The starting design is a 64-residue minibinder with two helices joined by a loop, and the prediction finds no convincing way to seat it on its target, a probable nicotinate-nucleotide adenylyltransferase. All the structures and binding outcomes here are computed rather than measured.

Target sequence: MVQKTQQTPDSPSSFKELHPSSIPSNEEGGLKVGIFGGSFDPIHNGHIALAKAFLIEKELDEVWFMVSPQNPFKVNQRLLDDHLRLEMVRLAILDEPHFKASDYEFHLSKPSYTWNTLQHLKHDFPHHTFTLLVGGDNWKAFNHWYHAEDIITHYHIVVYPRRDHTPSSSLLPKNVSILQTPLIDISSTAIRERVKQGEPITGWVPSRIENAILQYYK

Starting binder: MTKEEKKEAFTKFMNEMLAYRIKNGIPSKDLPPGIVQKLYDEFMSNPDITIEDIVKKFKKIRDK

Computed backbone of the complex, before any changes:
Amino acid sequence: MVQKTQQTPDSPSSFKELHPSSIPSNEEGGLKVGIFGGSFDPIHNGHIALAKAFLIEKELDEVWFMVSPQNPFKVNQRLLDDHLRLEMVRLAILDEPHFKASDYEFHLSKPSYTWNTLQHLKHDFPHHTFTLLVGGDNWKAFNHWYHAEDIITHYHIVVYPRRDHTPSSSLLPKNVSILQTPLIDISSTAIRERVKQGEPITGWVPSRIENAILQYYK
Amino acid sequence: MTKEEKKEAFTKFMNEMLAYRIKNGIPSKDLPPGIVQKLYDEFMSNPDITIEDIVKKFKKIRDK
Repeated sequence: MVQKTQQTPDSPSSFKELHPSSIPSNEEGGLKVGIFGGSFDPIHNGHIALAKAFLIEKELDEVWFMVSPQNPFKVNQRLLDDHLRLEMVRLAILDEPHFKASDYEFHLSKPSYTWNTLQHLKHDFPHHTFTLLVGGDNWKAFNHWYHAEDIITHYHIVVYPRRDHTPSSSLLPKNVSILQTPLIDISSTAIRERVKQGEPITGWVPSRIENAILQYYK
Repeated sequence: MTKEEKKEAFTKFMNEMLAYRIKNGIPSKDLPPGIVQKLYDEFMSNPDITIEDIVKKFKKIRDK
């Protein structure tokens, strides 16, 4: 998972009506949903592998790729960038029936705090259960997240290892567990660098979006 | 068309559309939830639907 803004709010958030872009259906009556949040800049095969492990190990019904919006001060550029990343995620997971791409955070007050997202999800989907997937690097700083203790108290958190941020299993809070997966050696940063250097990315990203990634990050 | 050929055709359409919008700085509009997946599933499940049919449907939905 790539970074999210988790700091204490600096300004009052808007209290405008929430956009109900994801209304529960009777067919979804109480799904077990994993939340995989990130900027996905771009999504890559490491993300896909993590989501598959997450789905299976936690016996989830769905994994939602929750795309994070970025800086609001460049509105025209930011709208293209955010929706572009979302479209790449949509294409990447077309053959994955248990994966969903989500723009849910696009419709919430900014910055996107995970606690606020989870509270809105619980309101909109009261019969769903939500489990959060967090990278080891983000877990290391998790106690500084907005409402961190509330998140741990009310939601299950699954942590996946990162190269320099492998969590200790000792004394984990009750609702926190470690995903049993090999270390994922692919990063969006490395992909962006390879594209700028004219180096191939075949095998690093889903083939369905490889050309779009080459075009966007060149 | 085989399943693989249909997948490639849909992928080509979506990549070309995406690349065109990137090159020209054209902003995305909100799409109905799940529309890309719905069109993909329709295309893959019905042998009588052509990629041209899918392109027309997508553009109508996008431009609405």

Each round mutates the best design so far, which I'll call the template, and is judged against it.

Round 1 is G25V, and the variant seems, by prediction, to bind less strongly than the template. Valine restricts a loop backbone more than glycine does, which may matter, but neither version has a reliable pose in which to check.

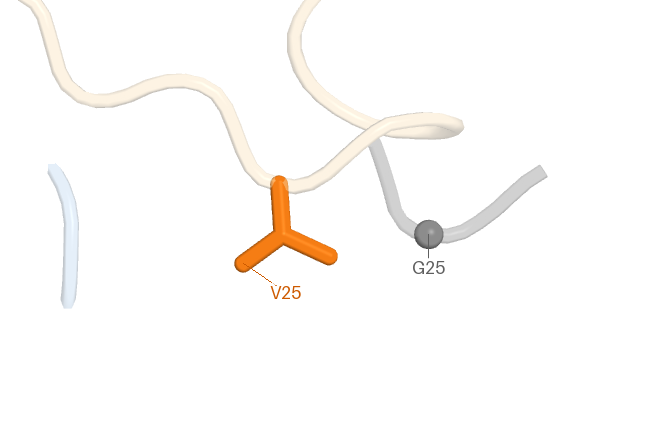
G25V with the old binder laid onto the new pose, old side chain gray and new one orange; target residues, blue in the close-ups, are too distant to draw here. The close-ups each come from a single predicted structure, whose polar contacts are dashed; some don't hold up in repeat predictions, and the text doesn't count them.

In round 2, swapping in T11K is predicted to leave a weaker binder. A small polar side chain on helix 1 becomes long and positively charged. With the placement still uncertain, no contact accounts for the drop.

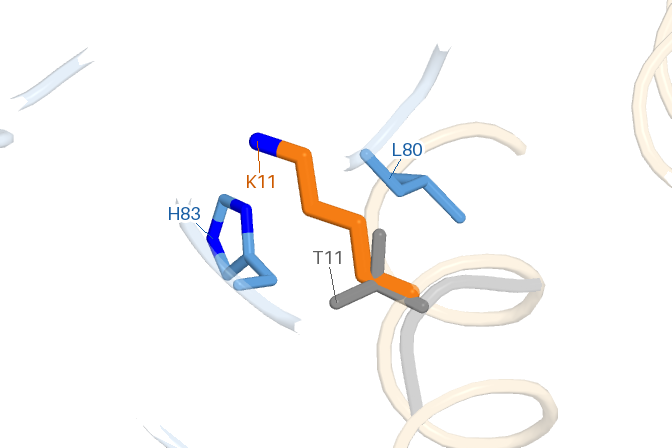
T11K near target Leu80 and His83, with the old binder laid onto the new pose.

With K7Y in place for round 3, the target is engaged worse in the model than by the template. Helix 1 trades a flexible cation for an aromatic ring, and again there is no dependable interface to interpret.

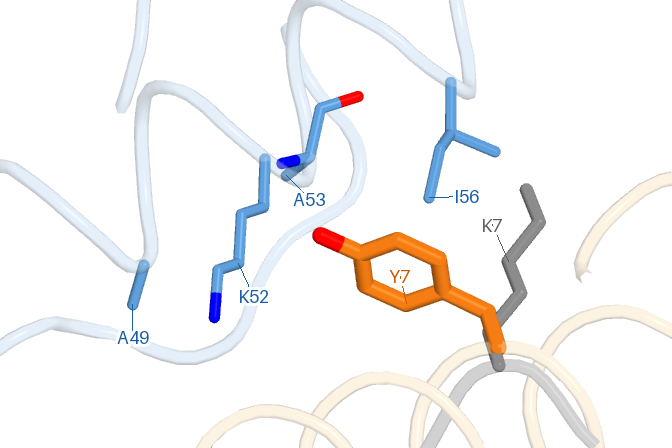
K7Y near target Ala49, Lys52, Ala53 and Ile56, with the old binder overlaid on the new pose.

Round 4 changes the same position by K7R, with no net effect on predicted binding. Arginine keeps the charge that tyrosine removes, which could be why it is tolerated, though the pose remains unsettled. The template keeps its lysine.

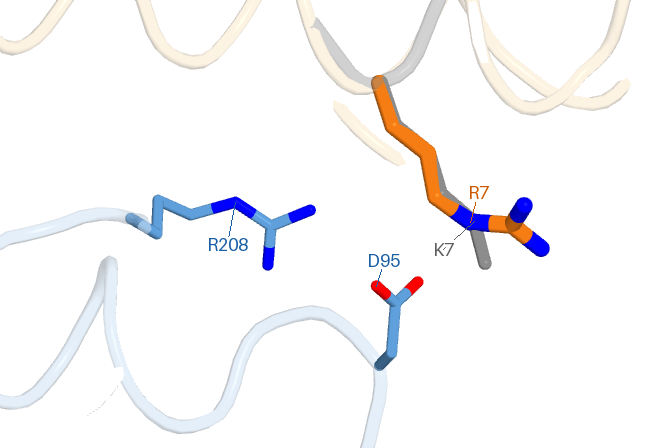
K7R near target Asp95 and Arg208, with the old binder overlaid on the new pose.

Round 5's L18R/S28K variant appears in the model to bind less strongly. It adds positive charge to both helix 1 and the loop while removing a hydrophobic side chain. Neither mutation can be singled out, and there are no trustworthy contacts to consult.

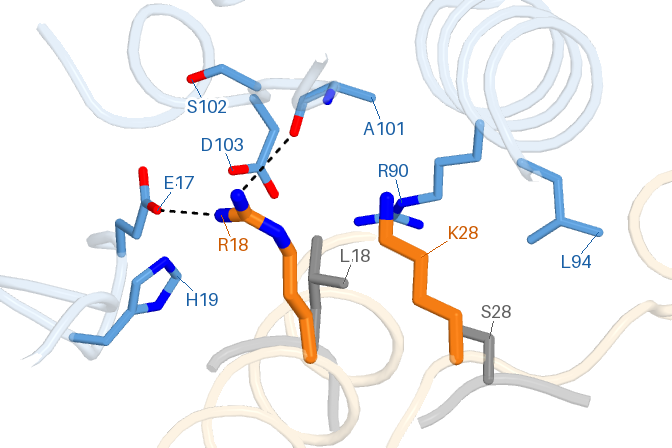
L18R/S28K with target residues including Arg90, Leu94 and Asp103, the old binder laid onto the new pose.

Swapping in M14F/I22Y for round 6 is expected to weaken binding. Both mutations put aromatic rings on helix 1. The bulk may be unwelcome, but without a settled pose that is only a guess.

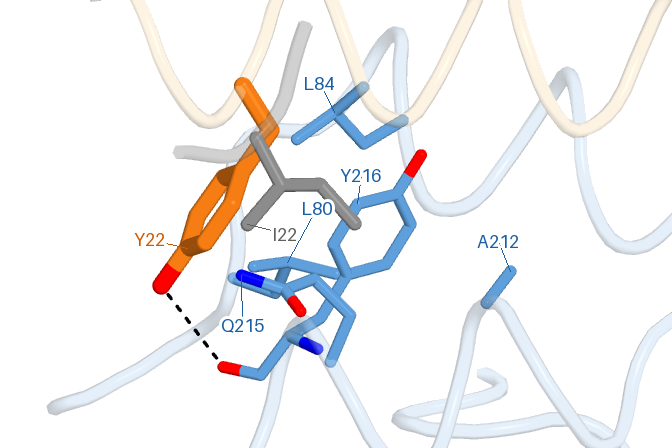
I22Y with target Leu80, Leu84, Ala212, Gln215 and Tyr216.

With Y40F in round 7, predicted engagement is worse than the template's. This helix 2 mutation removes only a hydroxyl, hinting that the group is useful, although the uncertain placement identifies no partner for it.

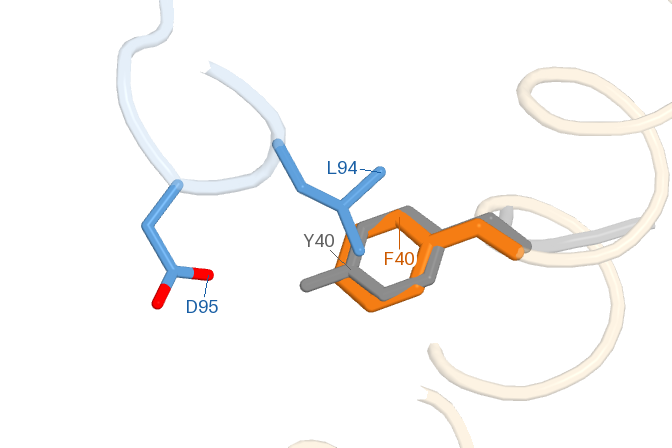
Y40F near target Leu94 and Asp95, with the old binder overlaid on the new pose.

Round 8 alters the loop by S28N/P33Y, and what follows is impaired computed binding. Losing the proline might loosen the loop, but the mutations arrive together and the binder still has no definite seat.

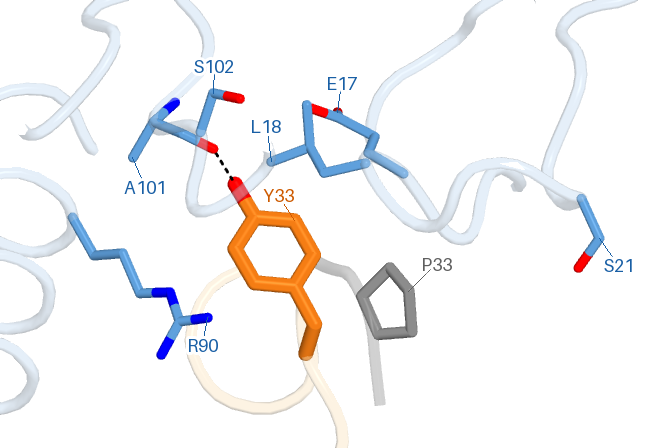
P33Y with target residues including Glu17, Leu18 and Arg90.

In round 9, the K7R/V36L variant is predicted to bind less strongly. Since K7R alone is neutral, suspicion falls on the leucine in helix 2, though no reliable contacts say why. The starting design is still the template.

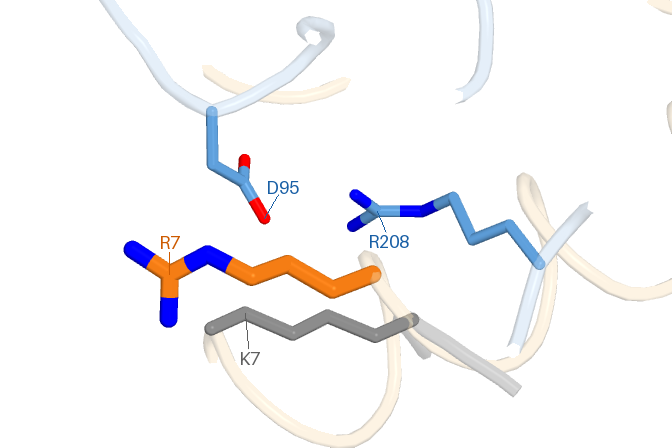
K7R with target Asp95 and Arg208.

Swapping in L18M for round 10 leaves a far stronger predicted binder. The complex now has a confident pose, with the binder's Met18 on helix 1 resting against target Leu84 and Glu87. Methionine is hydrophobic like leucine but unbranched and more flexible, so it plausibly fits a surface that leucine's forked end cannot. L18M is carried forward in the new template.

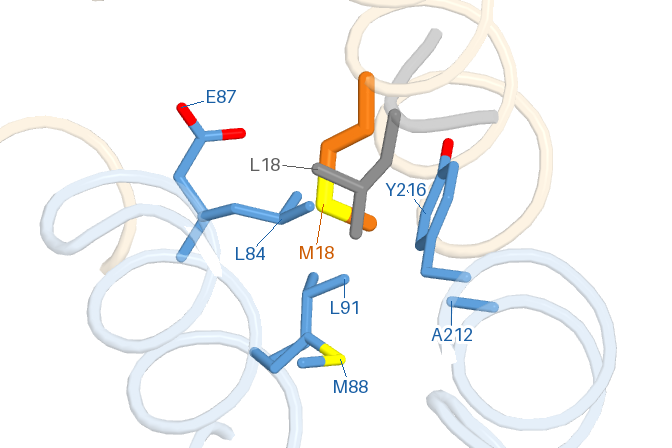
L18M among target Leu84, Glu87, Met88, Leu91, Ala212 and Tyr216.

With R21H in round 11, the modelled binder engages the target far worse. The template's Arg21, on helix 1, forms a salt bridge with target Glu87, whereas histidine holds no lasting contact. The hydrogen bond from binder Asp30 to target His83 goes too. Histidine is shorter and mostly uncharged, so it probably lacks both the reach and the charge to pair with the glutamate.

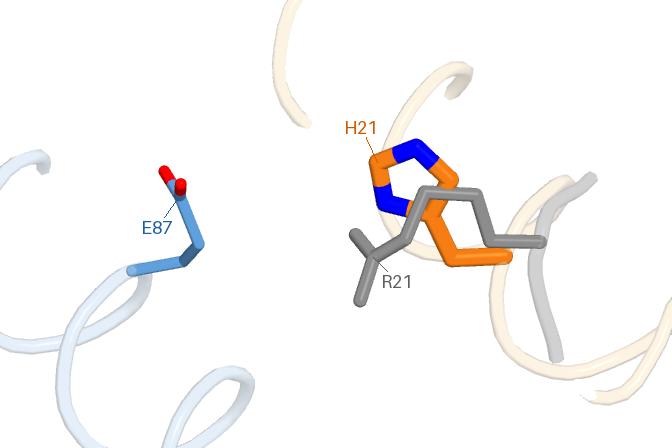
R21H with target Glu87.

Round 12 brings M18N/I22H, and predicted binding is severely impaired. In the template, Met18 lies against target Leu84 and Glu87, and Ile22 against target Leu84 and Tyr216. With both helix 1 side chains made polar, the binder no longer docks convincingly. Lost hydrophobic packing is the likely cause, though I can't divide the blame between them.

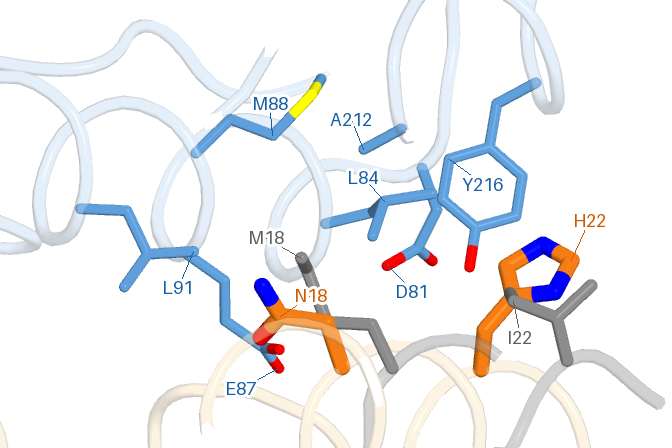
M18N/I22H laid onto the earlier design's pose, with target residues including Leu84, Glu87 and Tyr216.

Round 13's D30L variant seems in the model to bind about as strongly as the template. In the binder's loop, Asp30 hydrogen-bonds to target His83 but also sits near the like-charged target Asp103. Leucine removes that repulsion and nestles against target His83 and Phe106, while the backbone hydrogen bond from binder Ala19 to target Tyr216 disappears. Gains and losses may simply cancel, and Asp30 stays.

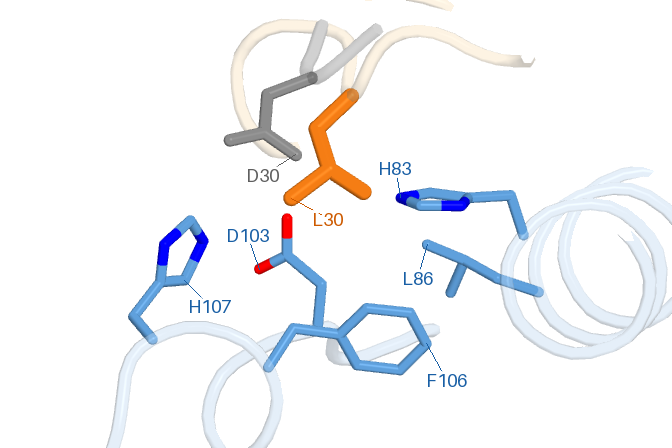
D30L with target His83, Leu86, Asp103, Phe106 and His107.

Swapping in Y40I for round 14 is predicted to give a weaker binder. From helix 2, Tyr40 lies against target Leu94, Asp95 and Arg208 and hydrogen-bonds to the latter two. Isoleucine only grazes target Arg90 and Leu94, and the binder shifts. Its Glu8 gains a salt bridge to target Arg208 and its Lys7 meets target Leu94, but its Glu4 ends up near the like-charged target Asp95, and its Ala19 and Gln37 lose their hydrogen bonds to the target. Taken with Y40F, this suggests that tyrosine's reach and polar tip are worth keeping.

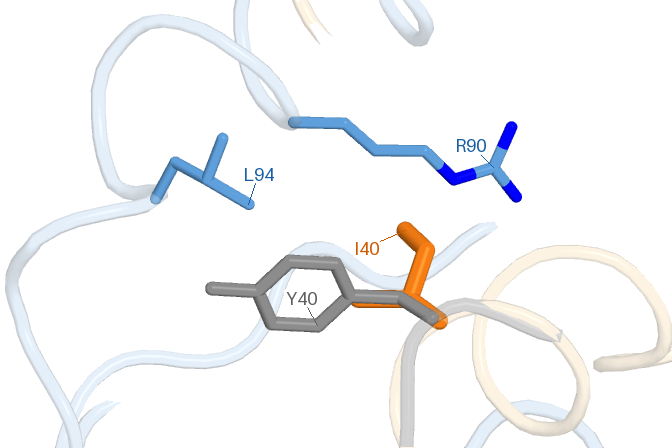
Y40I near target Arg90 and Leu94, with the old binder laid onto the new pose.

With N15R/I22V in round 15, computed engagement is far worse. The template's Asn15 hydrogen-bonds to the backbone of target Arg208, and its Ile22 covers target Leu84 and Tyr216, but the variant has no reliable pose at all. A long cation may be awkward beside the target's arginine, and valine offers less packing surface than isoleucine. Either or both could be responsible.

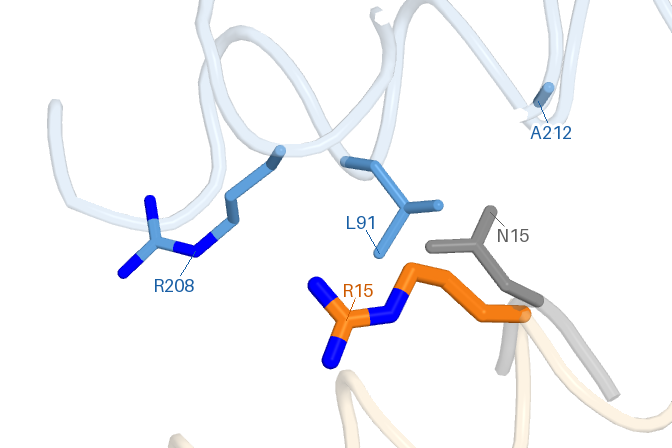
N15R with target Leu91, Arg208 and Ala212.

Round 16 changes the binder by M14V/S28P, and what follows is enhanced predicted binding. On helix 1, Met14 touches only target Leu91, whereas Val14 also meets target Arg208. In the loop, Ser28 touches target His83, and Pro28 extends that contact to target Leu84 and Glu87.

The pose shifts as well. Binder Asn15 moves its hydrogen bond from the backbone of target Arg208 to that of Ser207 and now leans on Arg208, while binder Met18 reaches target Ala212. Binder Ala19 and Asp30 lose their hydrogen bonds to target Tyr216 and His83, respectively. The compact valine may let the helix settle differently, and proline may stiffen the loop while adding nonpolar surface. The credit belongs to the pair, and both enter the template.

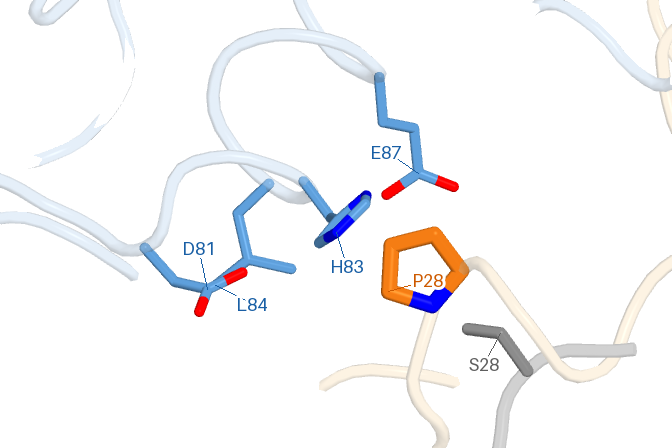
S28P with target Asp81, His83, Leu84 and Glu87.

In round 17, the V36Y variant appears by prediction to bind more strongly than the template. On helix 2, Val36 touches target Leu91 and Leu94, while Tyr36 keeps only Leu91, and binder Met18 loses touch with target Tyr216. The contacts therefore don't explain the gain. A flat ring might suit this spot better than the branched valine or leucine, though leucine was tried only in a pair on an earlier template. V36Y is carried forward.

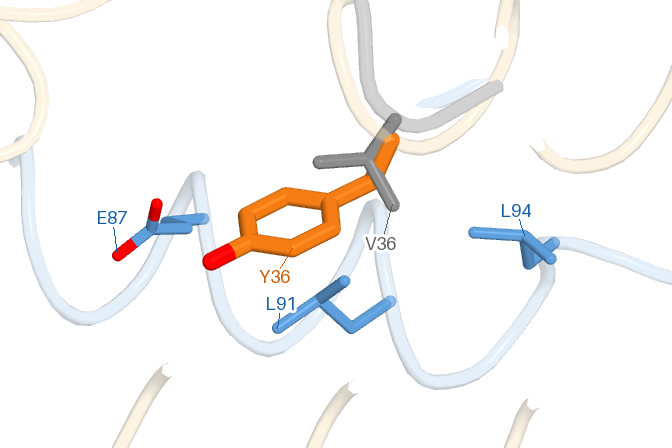
V36Y with target Glu87, Leu91 and Leu94.

Swapping in N15S for round 18 is expected to leave a far weaker binder. The template's Asn15 hydrogen-bonds to the target backbone at Ser207 and Asn211 and sits snugly against target Arg208 and Asn211. Serine merely brushes those residues, and a new hydrogen bond from binder Thr11 to target Arg208 does not compensate. Serine is probably too short to stand in for the amide, so Asn15 stays.

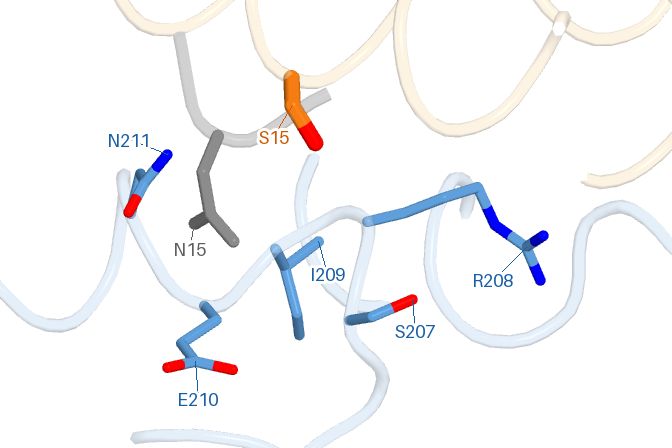
N15S beside the target stretch from Ser207 to Asn211.

The best design overall is the round 17 template, which differs from the start by M14V/L18M/S28P/V36Y. It has a confidently modelled interface and is predicted to bind far better than the starting design.

Final binder: MTKEEKKEAFTKFVNEMMAYRIKNGIPPKDLPPGIYQKLYDEFMSNPDITIEDIVKKFKKIRDK

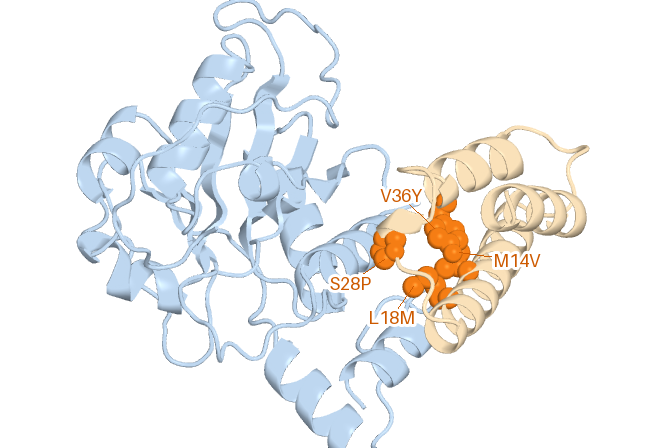
The whole final complex, with the target pale blue, the binder pale orange and the M14V/L18M/S28P/V36Y side chains as orange spheres.

For this target, the predictions favor a binder that covers the nonpolar surface around target Leu84, Leu91, Leu94 and Ala212 and anchors itself with well-matched polar groups. Helix 1 does much of the work. It wants a flexible hydrophobe, Met18, over target Glu87, Leu91 and Ala212, a long cation, Arg21, to pair with target Glu87, and an amide, Asn15, for the target backbone at Ser207 and Asn211. Binder Phe10, Thr11 and Ile22 extend the packing, and Val14 and the loop's Pro28 are favored as a pair. On helix 2, the models prefer Tyr36 against target Leu91 and Tyr40 against target Leu94 and Asp95, with binder Gln37 hydrogen-bonding to the backbone of that same Leu94.

The predictions argue against shortening binder Asn15 or Arg21, returning to leucine at position 18, or replacing Tyr40 with a purely hydrophobic residue. Polar or charged replacements at 18, and the replacements tried at 22, also fare poorly, though that evidence comes only from paired mutations. There is more latitude at binder position 30, where aspartate and leucine are predicted to serve about equally well.